Q: The target is a hemerythrin-like domain-containing protein from Rhodopirellula sp., or possibly one domain of it: MEAMMAVTTATSTKVLVVNSAFLQEIKDGNPNLADAMQHLHHLCSSNETISQISCELTKVLNTLRMELALQFALEEAYGYVEVCKSHLHDLSEAAQSTRSEHNVLYGAITELAEAAEELQYRGVESEQLRTLIDDTCEFSRQLHHHEQAENDLIDQSFDLR

The starting design is a 63-residue minibinder: MSEKREKLQIQFIRLLRDLFKVENKIYEARPSGDNPNIEELIKELKKLEKELEEVKKEIEEEQ

The two are predicted to dock like this:
């Protein structure tokens, strides 16, 4: 009876927080992702021809998809942790929000990469490519915002130690 | 968490990242046959798996 109550109580009191040292290490240790994000930002600002942009865009989007899959998996396994008690509990809503963005961002990059491949396979039409570029630029902004939110969490978690 | 255990966990994260990157390179090389170093990639994969297991055991011993 008491073991039953203890398990229920412990389960109901867990909060999600970040491990700032592990999350920082994961984010700092992926220069390929940083390079791909910079390349994507450059392509979104480019005035190059449609066929040149389409090929480079496909490559960058596929690179981003693979690097984000790795980064988000490591972050969720080691950077975001559930604990029974933490002096960081005031940051838990922000941690939950940023972690939840992983599924949205991964879904978005997957759809963009698949759309880019389809355009290469079937041939490029300028209106479809423009739509893809616009969506890619919006994704780039969303990813940057997400990365900044995680950096803020790391900084705030270090400050509250 | 002890400083030694934290350092081991960071080492484990780095090794796991390297393992995933090698696995992805192997996966990309198989259908095309364009990667002349597939045998070396498999060798590196096995080395990383062994190193991961060793670090995992060290982490368990720190508890």
């Amino acid at each position: 009876m008491e073991a039953m109550m203890a398990v229920t109580t412990a389960t109901s009191t867990k909060v999600l927080v970040v491990n700032s040292a592990f999350l920082q290490e994961i984010k700092d240790g992926n220069p390929n992702l940083a390079d791909a994000m910079q390349h994507l930002h450059h392509l979104c600002s480019s005035n190059e021809t449609i066929s040149q942009i389409s090929c480079e865009l496909t490559k960058v989007l596929n690179t981003l998809r693979m690097e984000l899959a790795l980064q988000f998996a490591l972050e969720e396994a080691y950077g975001y942790v559930e604990v029974c008690k933490s002096h960081l509990h005031d940051l838990s809503e922000a941690a939950q929000s940023t972690r939840s963005e992983h599924n949205v961002l991964y879904g978005a990059i997957t759809e963009l990469a698949e759309a880019a491949e389809e355009l290469q396979y079937r041939g490029v039409e300028s209106e479809q490519l423009r739509t893809l570029i616009d969506d890619t630029c919006e994704f780039s902004r969303q990813l940057h915002h997400h990365e900044q939110a995680e950096n803020d969490l790391i900084d705030q978690s270090f400050d509250l130690r | 968490m002890s400083e030694k255990r934290e350092k081991l966990q960071i080492q484990f994260i780095r090794l796991l990242r390297d393992l995933f990157k090698v696995e992805n390179k192997i996966y990309e090389a198989r259908p095309s046959g364009d990667n002349p170093n597939i045998e070396e990639l498999i060798k590196e994969l096995k080395k990383l798996e062994k190193e991961l297991e060793e670090v995992k055991k060290e982490i368990e011993e720190e508890q």

How does it sit?

A: Its first helix lies across a mostly helical target surface. Binder Gln9, Ile10 and Ile13 meet target Phe22, while binder Leu16 and Phe20 cover target Leu74, Tyr78 and Leu70. Binder Arg14 and Arg17 form salt bridges with target Glu25. All structures and binding changes here are computed, not measured. Each step mutates the template, the best design so far.

Q: True or false: mutating glutamate 6 to arginine barely changes predicted binding.

A: False; it deteriorates. Glu6, on the first helix, rests against target Ala21. With this longer, oppositely charged replacement, no reliable pose emerges, so the cause is unclear.

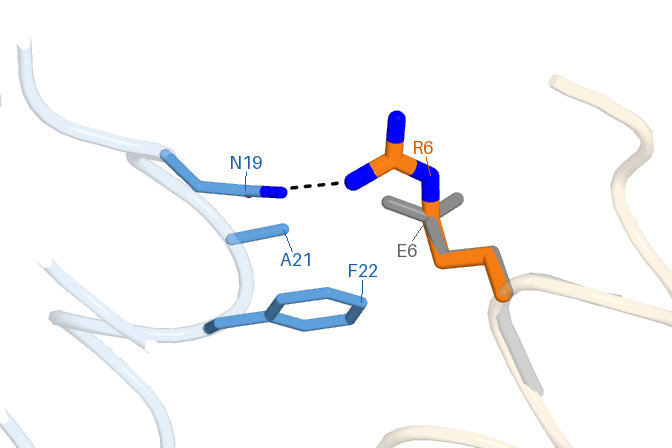
Glutamate 6 to arginine near target Asn19, Ala21 and Phe22, with the old side chain gray, the new one orange and target residues blue. Dashes in these pictures mark polar contacts in a single prediction; the text counts only contacts that most of the models share.

Q: Does phenylalanine 20 to leucine leave predicted binding unchanged?

A: No, it goes up. Phe20 touches target Leu70, whereas leucine touches both Leu70 and Leu74. A branched aliphatic side chain may nestle between them better than a flat ring. This becomes the template.

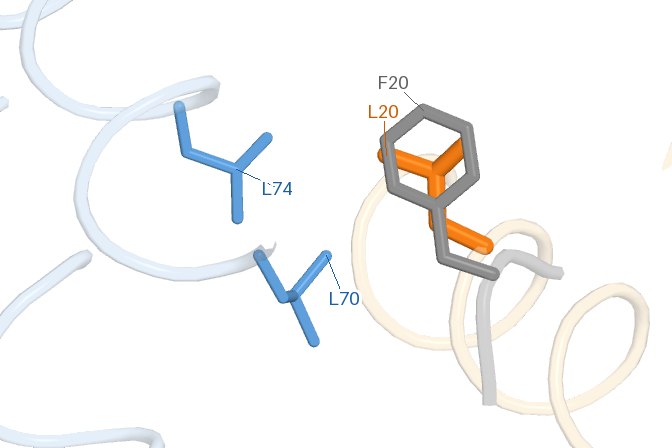
Phenylalanine 20 to leucine beside target Leu70 and Leu74.

Q: In what direction, if any, would lysine 57 to arginine move binding?

A: It is predicted to stay about level. This position is on the second helix, and neither residue makes lasting contact with the target. The template keeps lysine.

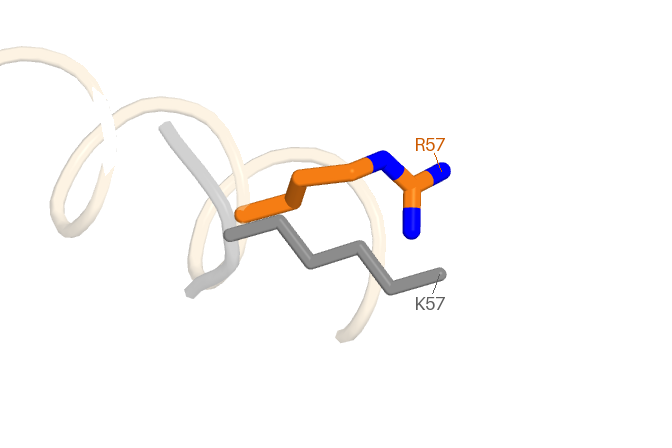
Lysine 57 to arginine, with no target residue close enough to draw.

Q: True or false: isoleucine 10 to phenylalanine, together with lysine 21 to arginine, has little effect.

A: False; predicted binding improves. Phe10 keeps isoleucine's contacts with target Phe22 and Glu25 and adds Ala21. In the template, Lys21 only leans on target Leu70. Arginine, with its broad charged tip, also reaches Asn32, hydrogen-bonds to Asn30 and forms a salt bridge with Glu67.

Nearby, binder Arg17 trades its Glu25 salt bridge for a hydrogen bond to the backbone of target Ile26, and binder Leu16 loses target Tyr78. Both mutations carry forward, though neither can be credited alone.

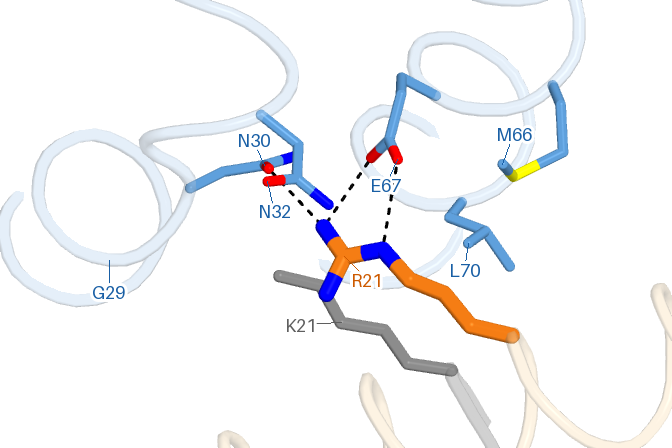
Lysine 21 to arginine among target Gly29, Asn30, Asn32, Met66, Glu67 and Leu70.

Q: Does combining phenylalanine 12 to tryptophan with arginine 17 to lysine leave binding unchanged?

A: No, the prediction drops sharply, with no trustworthy pose. Phe12 only grazes target Tyr78, but Arg17 hydrogen-bonds to target Gln71 and the backbones of Ile26 and Gly29. Lysine's single amino group may be unable to span those partners, though tryptophan's bulk could also be responsible.

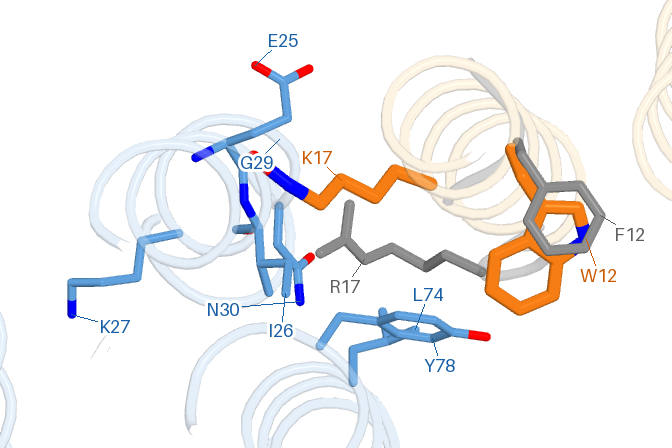
Arginine 17 to lysine and phenylalanine 12 to tryptophan, with target Glu25, Ile26, Lys27, Gly29, Asn30, Leu74 and Tyr78.

Q: Which way, if any, would leucine 16 to valine move predicted binding?

A: Downward. Leucine contacts target Leu74, and valine contacts both Leu74 and Tyr78. Binder Phe12 also gains Tyr78, while binder Arg21 loses target Asn32. These shifts don't readily explain the decline; valine's poorer suitability for helices might. Leucine stays.

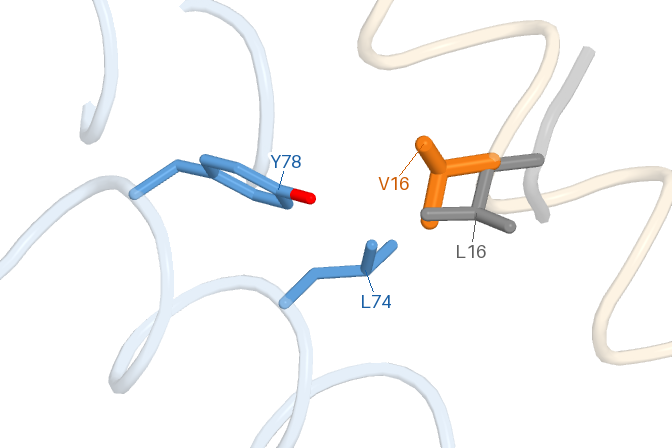
Leucine 16 to valine beside target Leu74 and Tyr78.

Q: True or false: arginine 14 to lysine makes little difference.

A: False; modelled binding weakens. Arg14 forms a salt bridge with target Glu25, while lysine holds no stable contact. The charge is the same, so arginine's reach and paired hydrogen-bond donors probably matter.

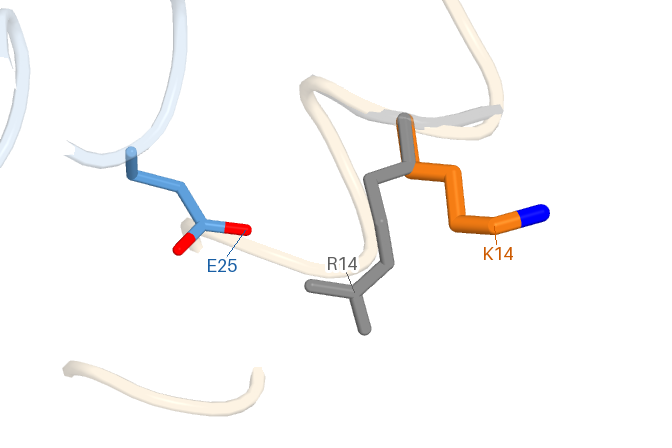
Arginine 14 to lysine near target Glu25.

Q: Is binding unchanged by arginine 21 to glycine?

A: No, it is predicted to fall steeply, and the pose becomes uncertain. Glycine removes the side chain linking target Asn30, Asn32, Glu67 and Leu70, and its flexibility may also loosen the binding helix.

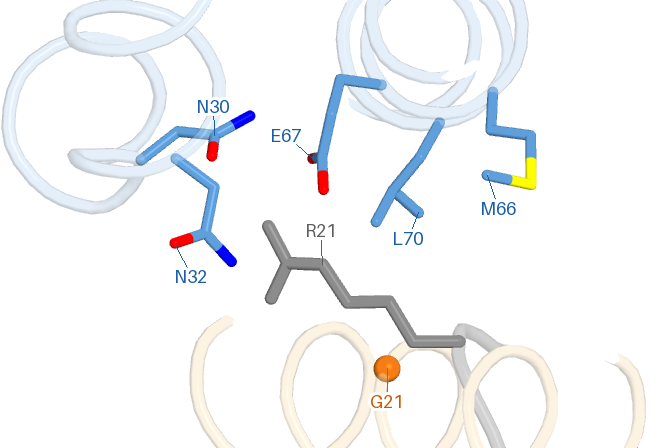
Arginine 21 to glycine, with target Asn30, Asn32, Met66, Glu67 and Leu70.

Q: Where, if anywhere, would arginine 17 to glutamine take predicted binding?

A: Far downward, without a dependable pose. Besides making hydrogen bonds, Arg17 lies against target Gly29 and Leu74. Glutamine can donate hydrogen bonds too, but it is shorter and neutral, and probably cannot bridge the same partners.

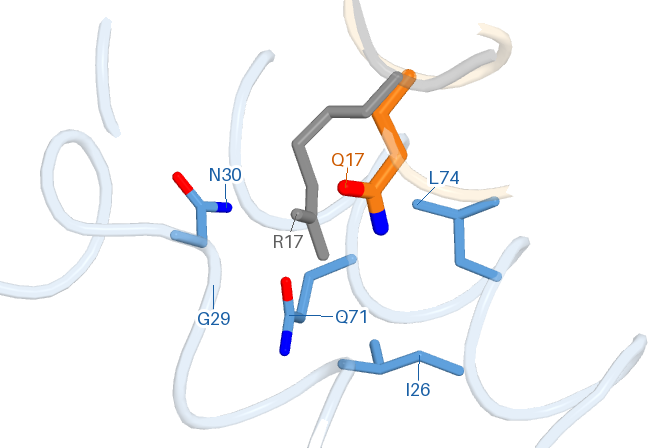
Arginine 17 to glutamine, laid onto the template's pose, with target Ile26, Gly29, Asn30, Gln71 and Leu74.

Q: True or false: arginine 17 to glutamate hardly alters binding.

A: False; predicted binding deteriorates greatly, again with no convincing pose. The target's backbone carbonyls at Ile26 and Gly29 accept hydrogen bonds, and a carboxylate has none to donate. Together with glutamine, this suggests the site needs a long donor. The template keeps Arg17.

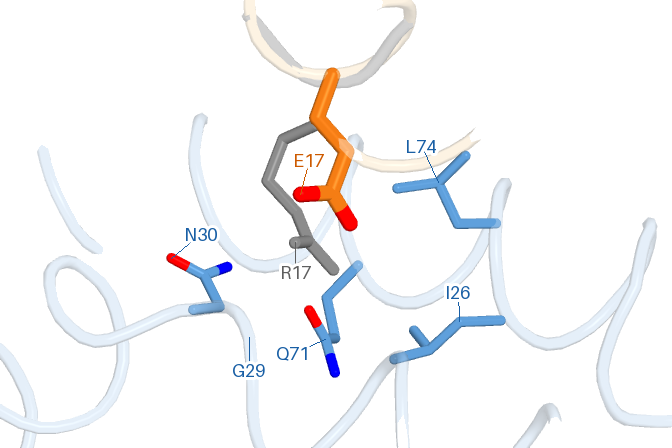
Arginine 17 to glutamate, laid onto the template's pose, with target Ile26, Gly29, Asn30, Gln71 and Leu74.

Q: Does asparagine 24 to methionine leave predicted binding where it is?

A: No, it rises. Asn24, farther along the first helix, just brushes target Met66. Methionine settles against Met66 and Leu70, plausibly because a longer, nonpolar side chain suits that greasy patch. Binder Leu16 regains target Tyr78, although binder Leu20 loses target Leu70, and binder Arg21 loses target Asn30 and Asn32. This is the new template.

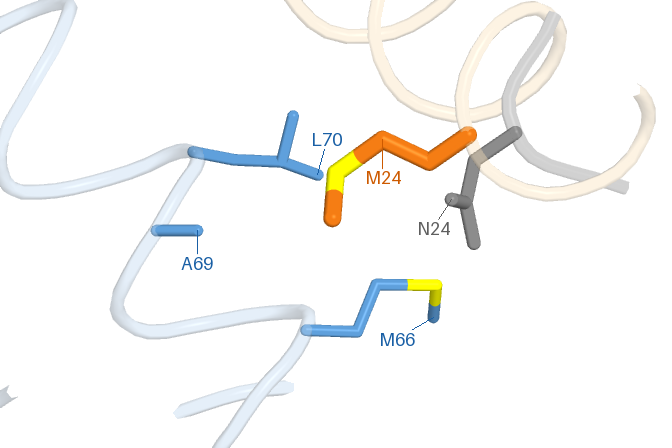
Asparagine 24 to methionine near target Met66, Ala69 and Leu70.

Q: In what direction, if any, would lysine 25 to asparagine shift binding?

A: Essentially none is predicted. Lys25 has no persistent target contact, and asparagine only skims target Met66, apparently too lightly to matter. The template is unchanged.

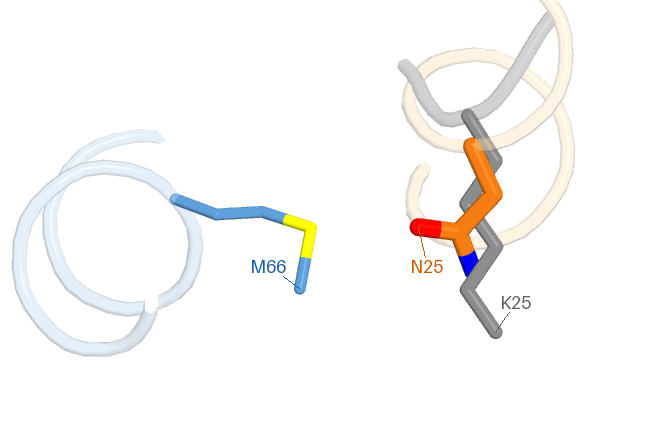
Lysine 25 to asparagine near target Met66.

Q: True or false: glutamine 9 to methionine changes binding very little.

A: False; computed binding improves. Both residues lie against target Phe22, but methionine's nonpolar, sulfur-containing side chain probably suits the aromatic ring better than an amide does. Binder Met1 also returns to that ring, binder Leu20 to target Leu70, and binder Arg21 to its hydrogen bond with target Asn30. Met9 joins the template.

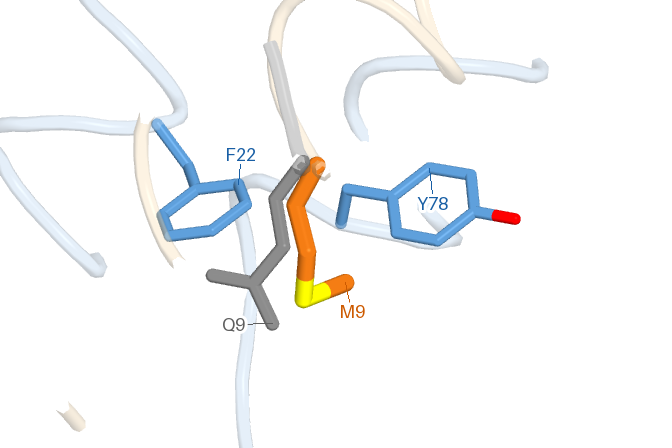
Glutamine 9 to methionine beside target Phe22 and Tyr78.

Q: On this template, does leucine 16 to valine leave binding unchanged?

A: No, predicted binding goes down. Leucine now touches target Leu74 and Tyr78, and valine keeps only Leu74. Binder Phe12 picks up Tyr78, but binder Ile13 loses Leu74. Valine fares worse whether or not it reaches Tyr78, so its shape or helix preference is a likelier cause than that one contact.

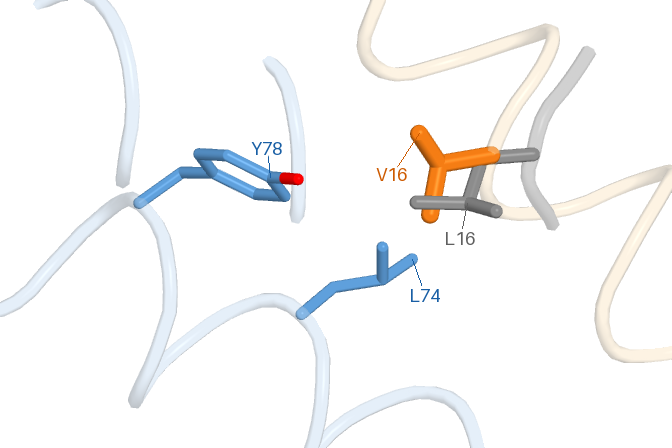
Leucine 16 to valine in the updated template, beside target Leu74 and Tyr78.

Q: Which way, if any, would arginine 21 to serine push predicted binding?

A: Downward. Arg21 bonds with target Asn30 and Glu67 and lies across Met66 and Leu70. Serine scarcely reaches Leu70, and binder Ile13 loses target Leu74. As with glycine, a small residue seems unable to replace arginine's polar tip and long stem.

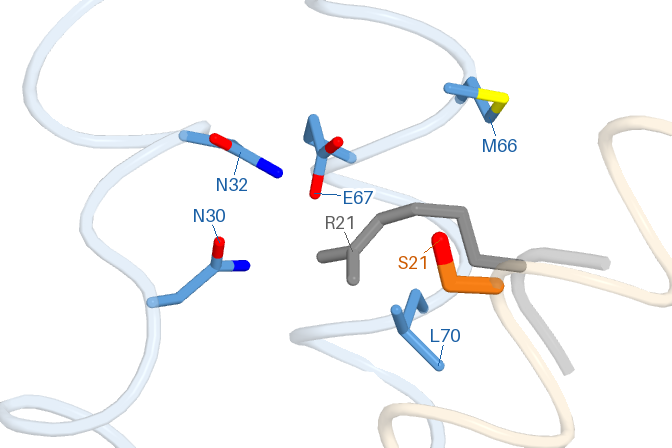
Arginine 21 to serine, with target Asn30, Asn32, Met66, Glu67 and Leu70.

Q: True or false: glutamate 6 to aspartate, together with arginine 14 to methionine, has little effect.

A: False; predicted binding worsens greatly, and no pose is reliable. Glu6 only lightly touches target Ala21 and Phe22, while Arg14 holds the salt bridge to target Glu25, which methionine cannot form. That loss is a plausible cause, but position 6 has also been sensitive, so the effects can't be separated. Neither mutation is kept.

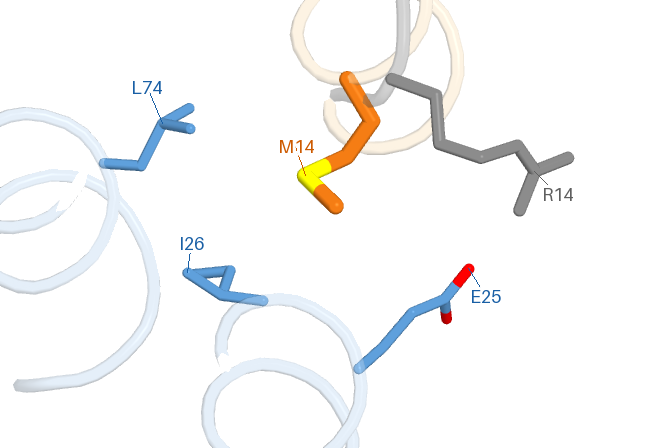
Arginine 14 to methionine near target Glu25, Ile26 and Leu74.

Q: Which design comes out best overall?

A: The template carrying Met9, Phe10, Leu20, Arg21 and Met24. It is predicted to bind far better than the start, with a confidently modelled interface. Its sequence is: MSEKREKLMFQFIRLLRDLLRVEMKIYEARPSGDNPNIEELIKELKKLEKELEEVKKEIEEEQ

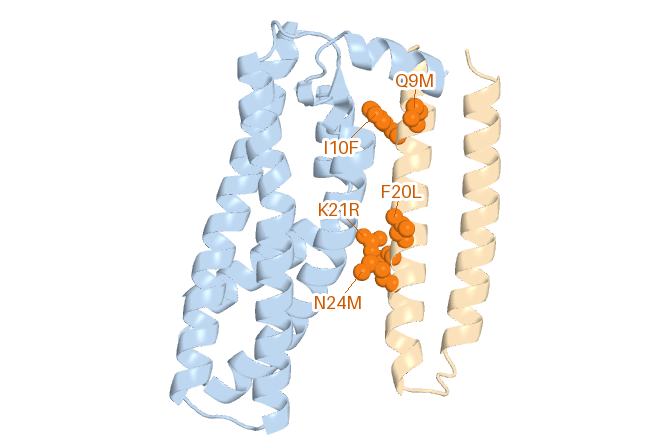
The final complex, with the target pale blue, the binder pale orange and side chains that differ from the start as orange spheres.

Q: What does this target want from a binder?

A: The predictions favor one helix with nonpolar side chains covering two patches. Binder Met9, Phe10 and Ile13 gather around target Phe22. Binder Leu16, Leu20 and Met24 follow the strip formed by target Tyr78, Leu74, Leu70 and Met66.

They also favor three binder arginines. Arg14 pairs with target Glu25, Arg17 hydrogen-bonds to target Gln71 and the backbones of Ile26 and Gly29, and Arg21 engages target Asn30 and Glu67. The support for Phe10, and for arginine over lysine at 21, comes only from their joint step.

The predictions argue against shortening those arginines or removing their charge, and even lysine falls short at 14. They also disfavor valine at 16, arginine at 6, and a return to phenylalanine at 20 or to polar amides at 9 and 24. The substitutions at 25 and 57, which have little or no target contact, make almost no predicted difference.